Mutating a minibinder against a Chlorovirus NFACT protein

The target was the NFACT RNA-binding domain-containing protein from Chlorovirus.

Target sequence: MKTINFNGYTIVAGQNARENDMLTLQSSGNDMWFHVENIPGSHVILKDAVEVTKDVINYAAFIAASMSKGKGNVNVIYTNIYNVEKRKFSKPGEVFVESYQHVSINLK

Starting binder: NIFDSLSDDELQETLEQMAAEIVAKLLQEGPDDVMQSAFQMAKDSIEELQVEDPMEQKMLALDVLGIAMEKLAQQ

Structure prediction before any mutation:
Amino acid sequence: MKTINFNGYTIVAGQNARENDMLTLQSSGNDMWFHVENIPGSHVILKDAVEVTKDVINYAAFIAASMSKGKGNVNVIYTNIYNVEKRKFSKPGEVFVESYQHVSINLK
Amino acid sequence: NIFDSLSDDELQETLEQMAAEIVAKLLQEGPDDVMQSAFQMAKDSIEELQVEDPMEQKMLALDVLGIAMEKLAQQ
Repeated sequence: MKTINFNGYTIVAGQNARENDMLTLQSSGNDMWFHVENIPGSHVILKDAVEVTKDVINYAAFIAASMSKGKGNVNVIYTNIYNVEKRKFSKPGEVFVESYQHVSINLK
Repeated sequence: NIFDSLSDDELQETLEQMAAEIVAKLLQEGPDDVMQSAFQMAKDSIEELQVEDPMEQKMLALDVLGIAMEKLAQQ
């Protein structure tokens, strides 16, 4: 599990399905969840995302994109942890998300 | 390899120096996509350390990127 400090925020990235599940289950409050859209990748948590700037969102999204199977231009989705659901028959690392925003990241 | 010979303190100093050089280049070049350019520069710099584990190499590049973006924001 990778922890990075940035602009006074803490960002945590899961490195496997078990860590991704632990991050999702242990996150709460104002935590913000990041993941590449429709591509395998790490779950990234921006802890206590109160009054976050675009810079912080872009950096957290960049971490998620870089730790994914995506290449070139990658679409990253993000949302408050409330909107991330681990369902009864979910596979390891699998979650369901109903409401989210997008940011495009260029890895090239 | 160079990476294996560095203490934790020496590694941190190396990452800080890499980030400082990246900021200088970003300010000089003014690229359109600052974060993408900084990340590429970070990857190139970390590659010179010859880190054997690809995941660790990526994590170090992300560390350098973070330091560089914080330094740039303080300009």

All structures and changes in binding described here were computed, and none was checked by experiment.

The first variant changed the binder's D to L at position 33 and G to N at position 66, and it badly underperformed the start in silico. Loop residue D33 had only grazed the target's N106, while G66, in helix 3, had brushed target F6 and Y59. The variant could not be placed reliably on the target, and neither mutation could be blamed individually.

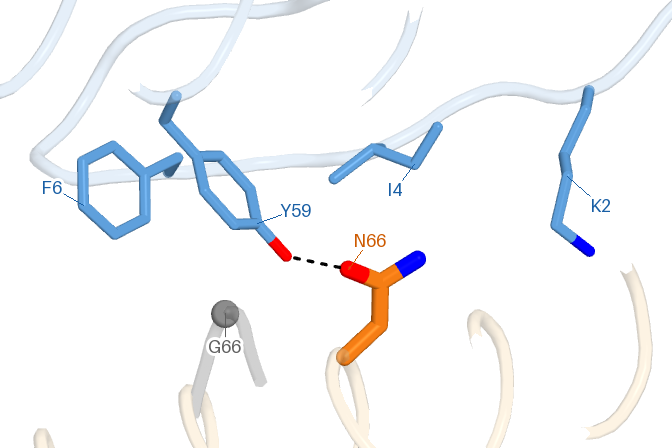
G to N at position 66, with the old residue in gray, the new one in orange and target K2, I4, F6 and Y59 in blue. Throughout, dashed lines are the polar contacts of just the one model drawn; only those that persist from model to model count as bonds in the text.

With M to V at position 69, the modelled interaction got much weaker. The methionine had reached from helix 3 to target F6, and valine left no dependable bound structure. A short, branched side chain probably could not span that gap.

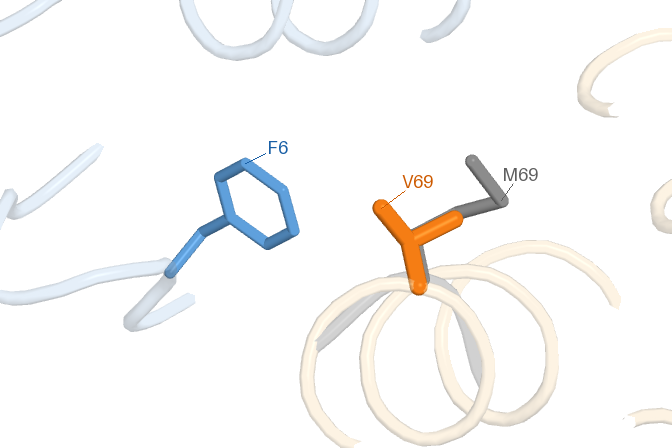
M to V at position 69, beside target F6.

M to V at position 59, also in helix 3, underperformed in silico. Methionine had rested against target K2 and M67, whereas valine reached only K2. The lost hydrophobic contact was the likely cost.

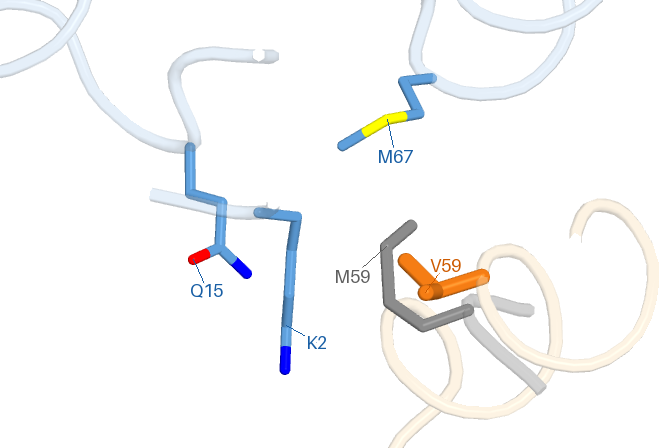
M to V at position 59, with target K2, Q15 and M67.

Pairing that same M to V at position 59 with E to D at position 56 made the modelled interaction stronger than at the start. Binder E56 had no lasting partner, but D56 formed a salt bridge with target K2, replacing the one from binder D63. The binder's M55 and K58 also met target M67, and its L62 met target I4. Since the valine alone had hurt, the aspartate seemed responsible. Both mutations were carried forward in the best design so far.

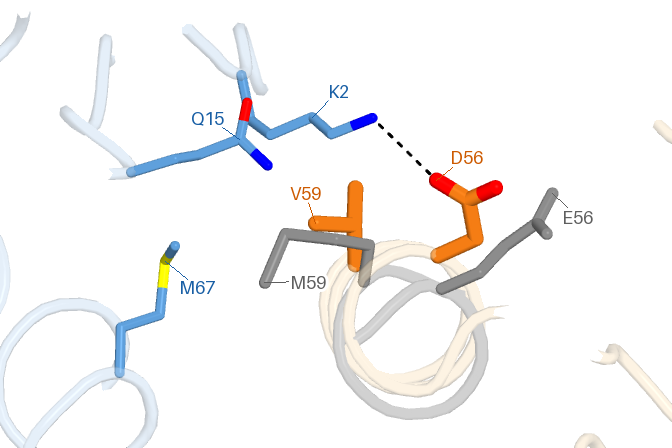
M to V at position 59 and E to D at position 56, with target K2, Q15 and M67.

On that background, L to V at position 62 underperformed by a wide margin in silico. Valine still touched target I4, I63 and M67, but the backbone hydrogen bond to target Y59 disappeared and other contacts shifted. Shorter and less suited to helices than leucine, it may have changed how helix 3 sat.

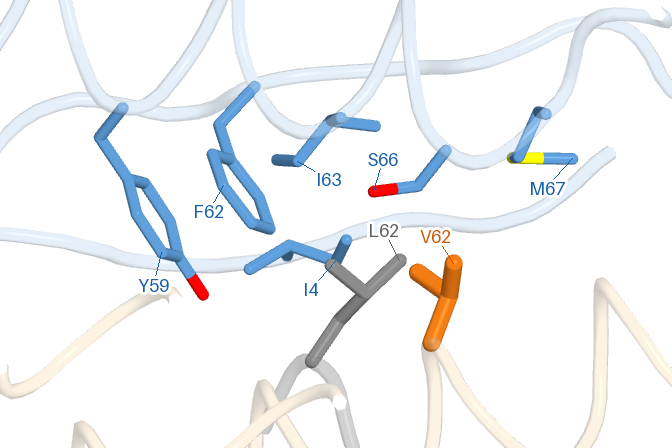
L to V at position 62, among target I4, Y59, F62, I63, S66 and M67.

L to F at position 65 left the modelled interaction far weaker. Both side chains lay against target Y59 and F62, but with phenylalanine, binder M35 lost target Y59 and binder K58 lost its packing against target S66 and M67. The rigid ring may have crowded the interface, despite gains elsewhere.

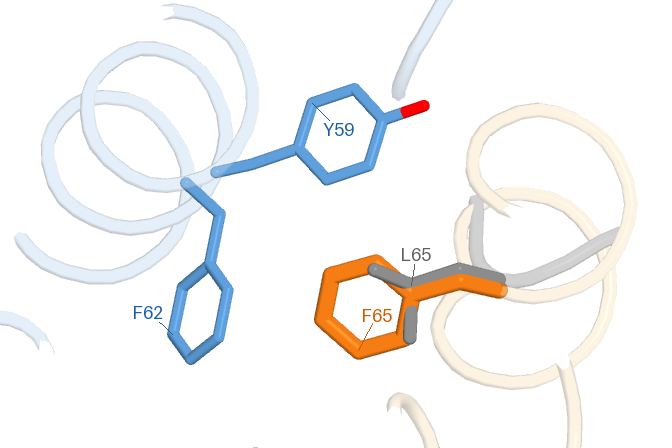
L to F at position 65, with target Y59 and F62.

A variant combining M to N at position 35 with E to Q at position 70 heavily underperformed in silico, yielding no convincing complex. From helix 2, M35 had covered target N58, Y59 and F62. Binder E70 had leaned on target F6 and hydrogen bonded to the backbone of target N7. A small polar residue seemed a poor match for two aromatic rings, though the mutations' effects were not separated.

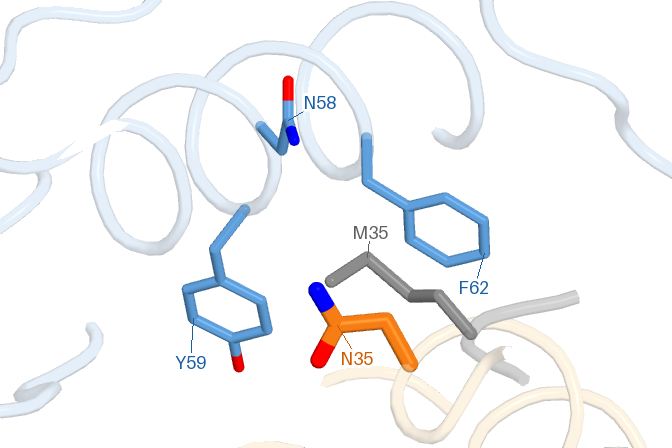
M to N at position 35, with target N58, Y59 and F62.

Tried alone, D to L at position 33 made the modelled interaction much weaker. In the best design so far, this aspartate hydrogen bonded to target N106, which a leucine side chain cannot do, and the variant's placement was uncertain. Since that contact had been faint at the start, aspartate may also have mattered for the loop's shape.

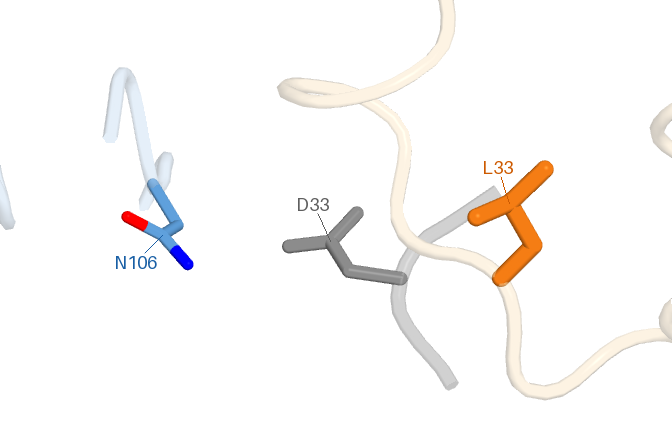
D to L at position 33, overlaid on the earlier design's pose near target N106.

After Q to D at position 36, in helix 2, the binder greatly underperformed in silico. Glutamine had lain along target N106, L107 and K108. Aspartate kept only K108, including the hydrogen bond to its backbone, suggesting that reach mattered more than a negative charge near that lysine.

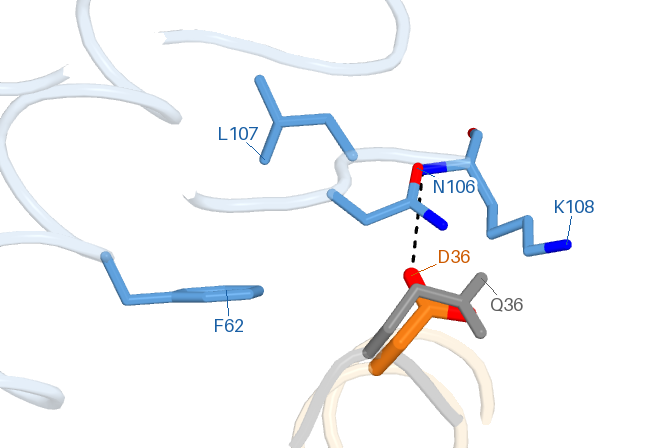
Q to D at position 36, with target F62, N106, L107 and K108.

Q to A at position 57 outperformed the best design so far in silico and was kept. Neither residue contacted the target consistently, and the mixed gains and losses elsewhere did not explain the result. Alanine's preference for helices may have steadied helix 3.

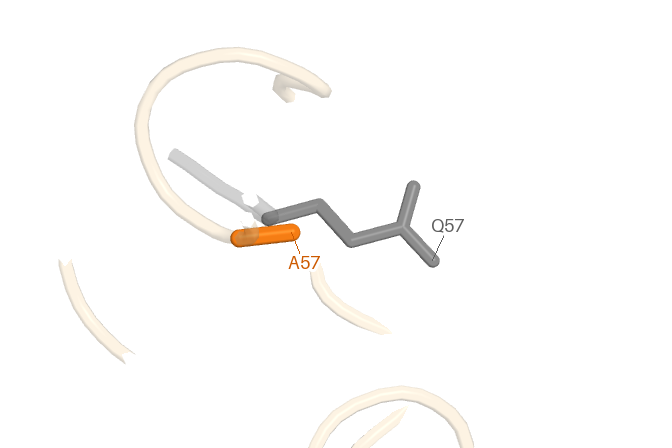
Q to A at position 57, with no target residue close enough to draw.

The modelled interaction got far weaker with M to Y at position 69. Methionine had packed against target F6, but tyrosine gave no trustworthy arrangement. Together with the valine result, this suggested a need for a long, flexible side chain.

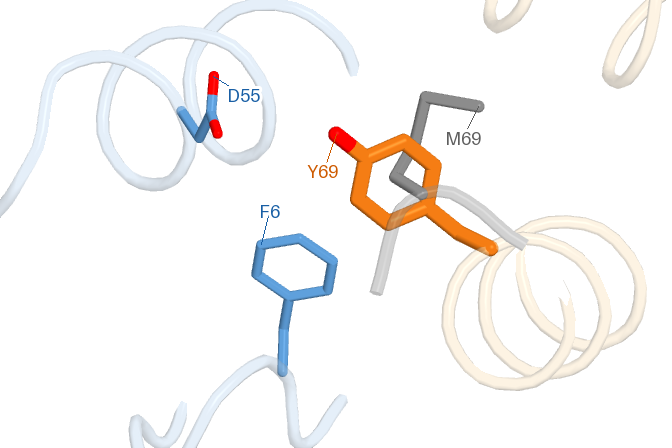
M to Y at position 69, with target F6 and D55.

M to E at position 35 together with L to F at position 65 underperformed severely in silico. Both original residues had contacted target Y59 and F62, and no reliable complex emerged without them. A charge beside those rings was probably unfavorable, but the phenylalanine had already been costly alone.

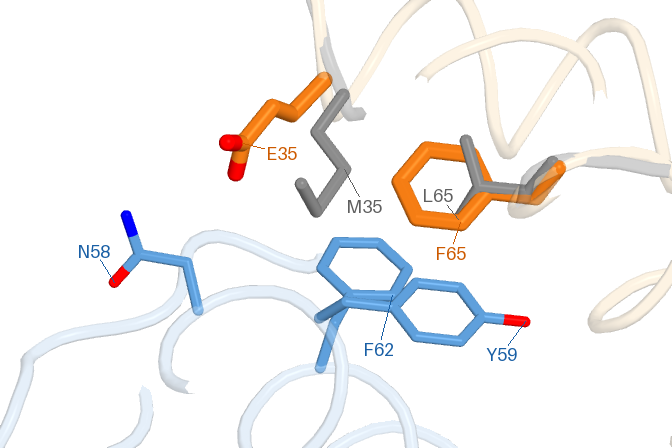
L to F at position 65 and M to E at position 35, overlaid on the earlier design's pose with target N58, Y59 and F62.

With D to K at position 63, the modelled interaction got much stronger, and the mutation was carried forward. The aspartate, no longer paired with target K2, had only skimmed target I4 and Y59. Lysine settled against I4, plausibly using its long hydrocarbon stem. Binder Q36 also regained target N106, although some packing was lost elsewhere.

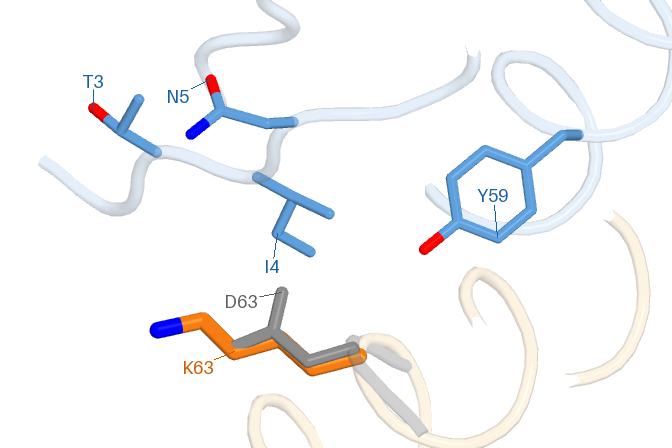
D to K at position 63, with target T3, I4, N5 and Y59.

Combining L to A at position 62 with G to D at position 66 sharply weakened the modelled interaction and left the binding geometry unresolved. The leucine had nestled against target I4, F62 and I63, and the glycine had lightly touched target F6 and Y59. Removing hydrophobic bulk or adding a charge there could each have done the damage.

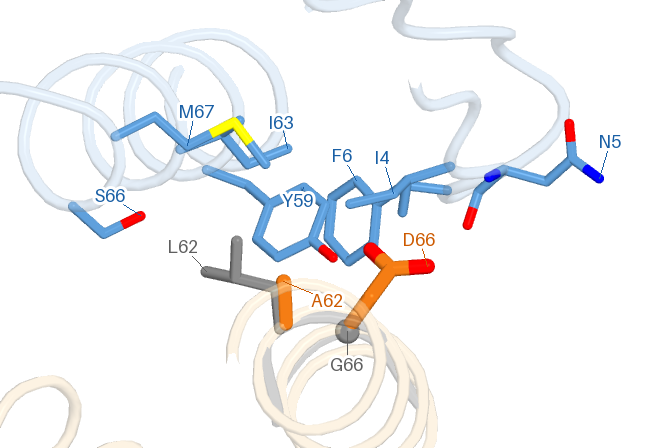
L to A at position 62 and G to D at position 66, overlaid on the earlier design's pose with target I4, N5, F6, Y59, I63, S66 and M67.

M to W at position 35 with K to Y at position 58 underperformed by a large margin in silico. Tryptophan kept methionine's partners and added target D55. Tyrosine hardly reached target S66, where lysine had both packed and hydrogen bonded to the backbone. Either that loss or tryptophan's bulk could have been responsible.

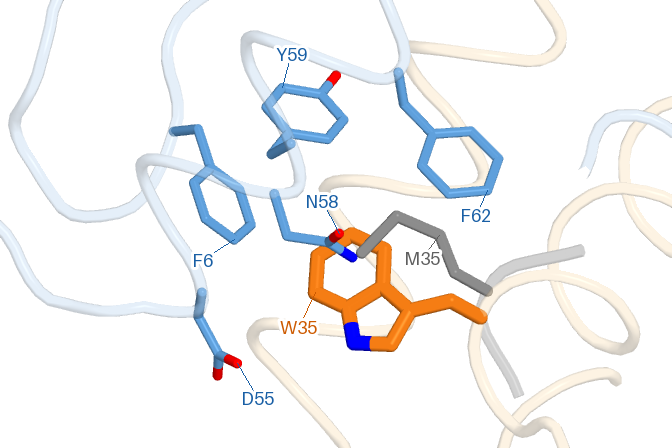
M to W at position 35, with target F6, D55, N58, Y59 and F62.

F to W at position 39 left the modelled interaction essentially unchanged, so phenylalanine stayed. Both rings reached from helix 2 to target F62 and S66, and the larger one apparently fitted without a net benefit.

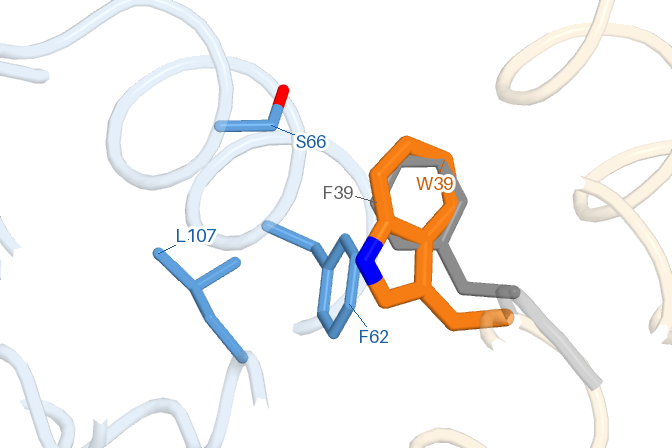
F to W at position 39, with target F62, S66 and L107.

Q to Y at position 40 plus G to V at position 66 made the modelled interaction much weaker. Both sites had been marginal contacts. Tyrosine now met target K108 and hydrogen bonded to the backbone of target L107, while valine pressed against target F6 and Y59. However, Y59 lost its hydrogen bond with binder L62 and its packing with binder L65. Valine may have wedged the surfaces apart, though it was not tested alone.

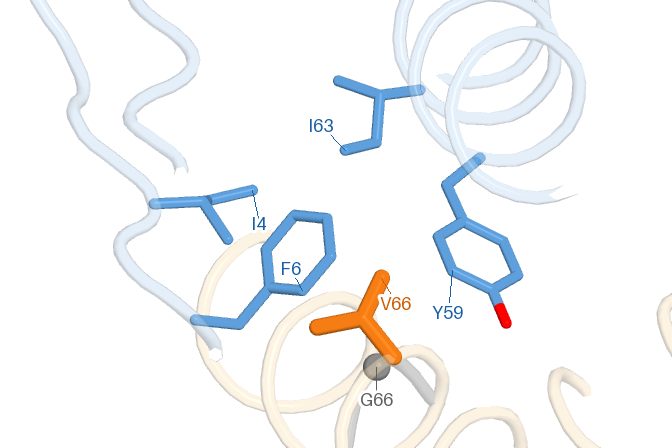
G to V at position 66, with target I4, F6, Y59 and I63.

The best design overall carried E to D at position 56, Q to A at position 57, M to V at position 59 and D to K at position 63. It far outperformed the start in silico, with a confidently predicted interface.

Final binder: NIFDSLSDDELQETLEQMAAEIVAKLLQEGPDDVMQSAFQMAKDSIEELQVEDPMDAKVLALKVLGIAMEKLAQQ

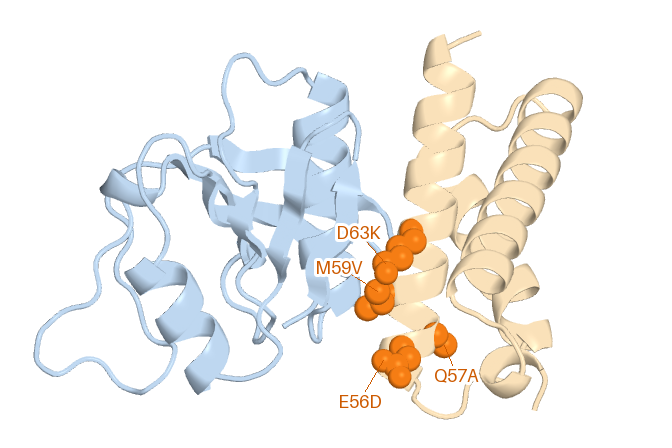
The final complex, with the target in pale blue, the binder in pale orange and side chains that differ from the start as orange spheres.

The predictions favored a binder that covered the target's hydrophobic patch of I4, F6, Y59, F62 and I63 with closely sized side chains: methionine at 35 and 69, leucine at 62 and 65, and phenylalanine or tryptophan at 39. Around that core, they favored aspartate at 56 for target K2, lysine at 63 for target I4, and alanine at 57, away from the interface. They also supported keeping binder D33 and Q36 near the target's N106 to K108 loop and, less certainly, binder K58 beside target S66. Valine at 59 came along without showing a benefit of its own.

The changes to avoid, by these predictions, were shorter side chains at binder positions 36, 62 and 69, aromatic rings at 65 and 69, and leucine at 33. Keeping binder M35 and G66 also looked safest, although each was only ever replaced alongside another mutation.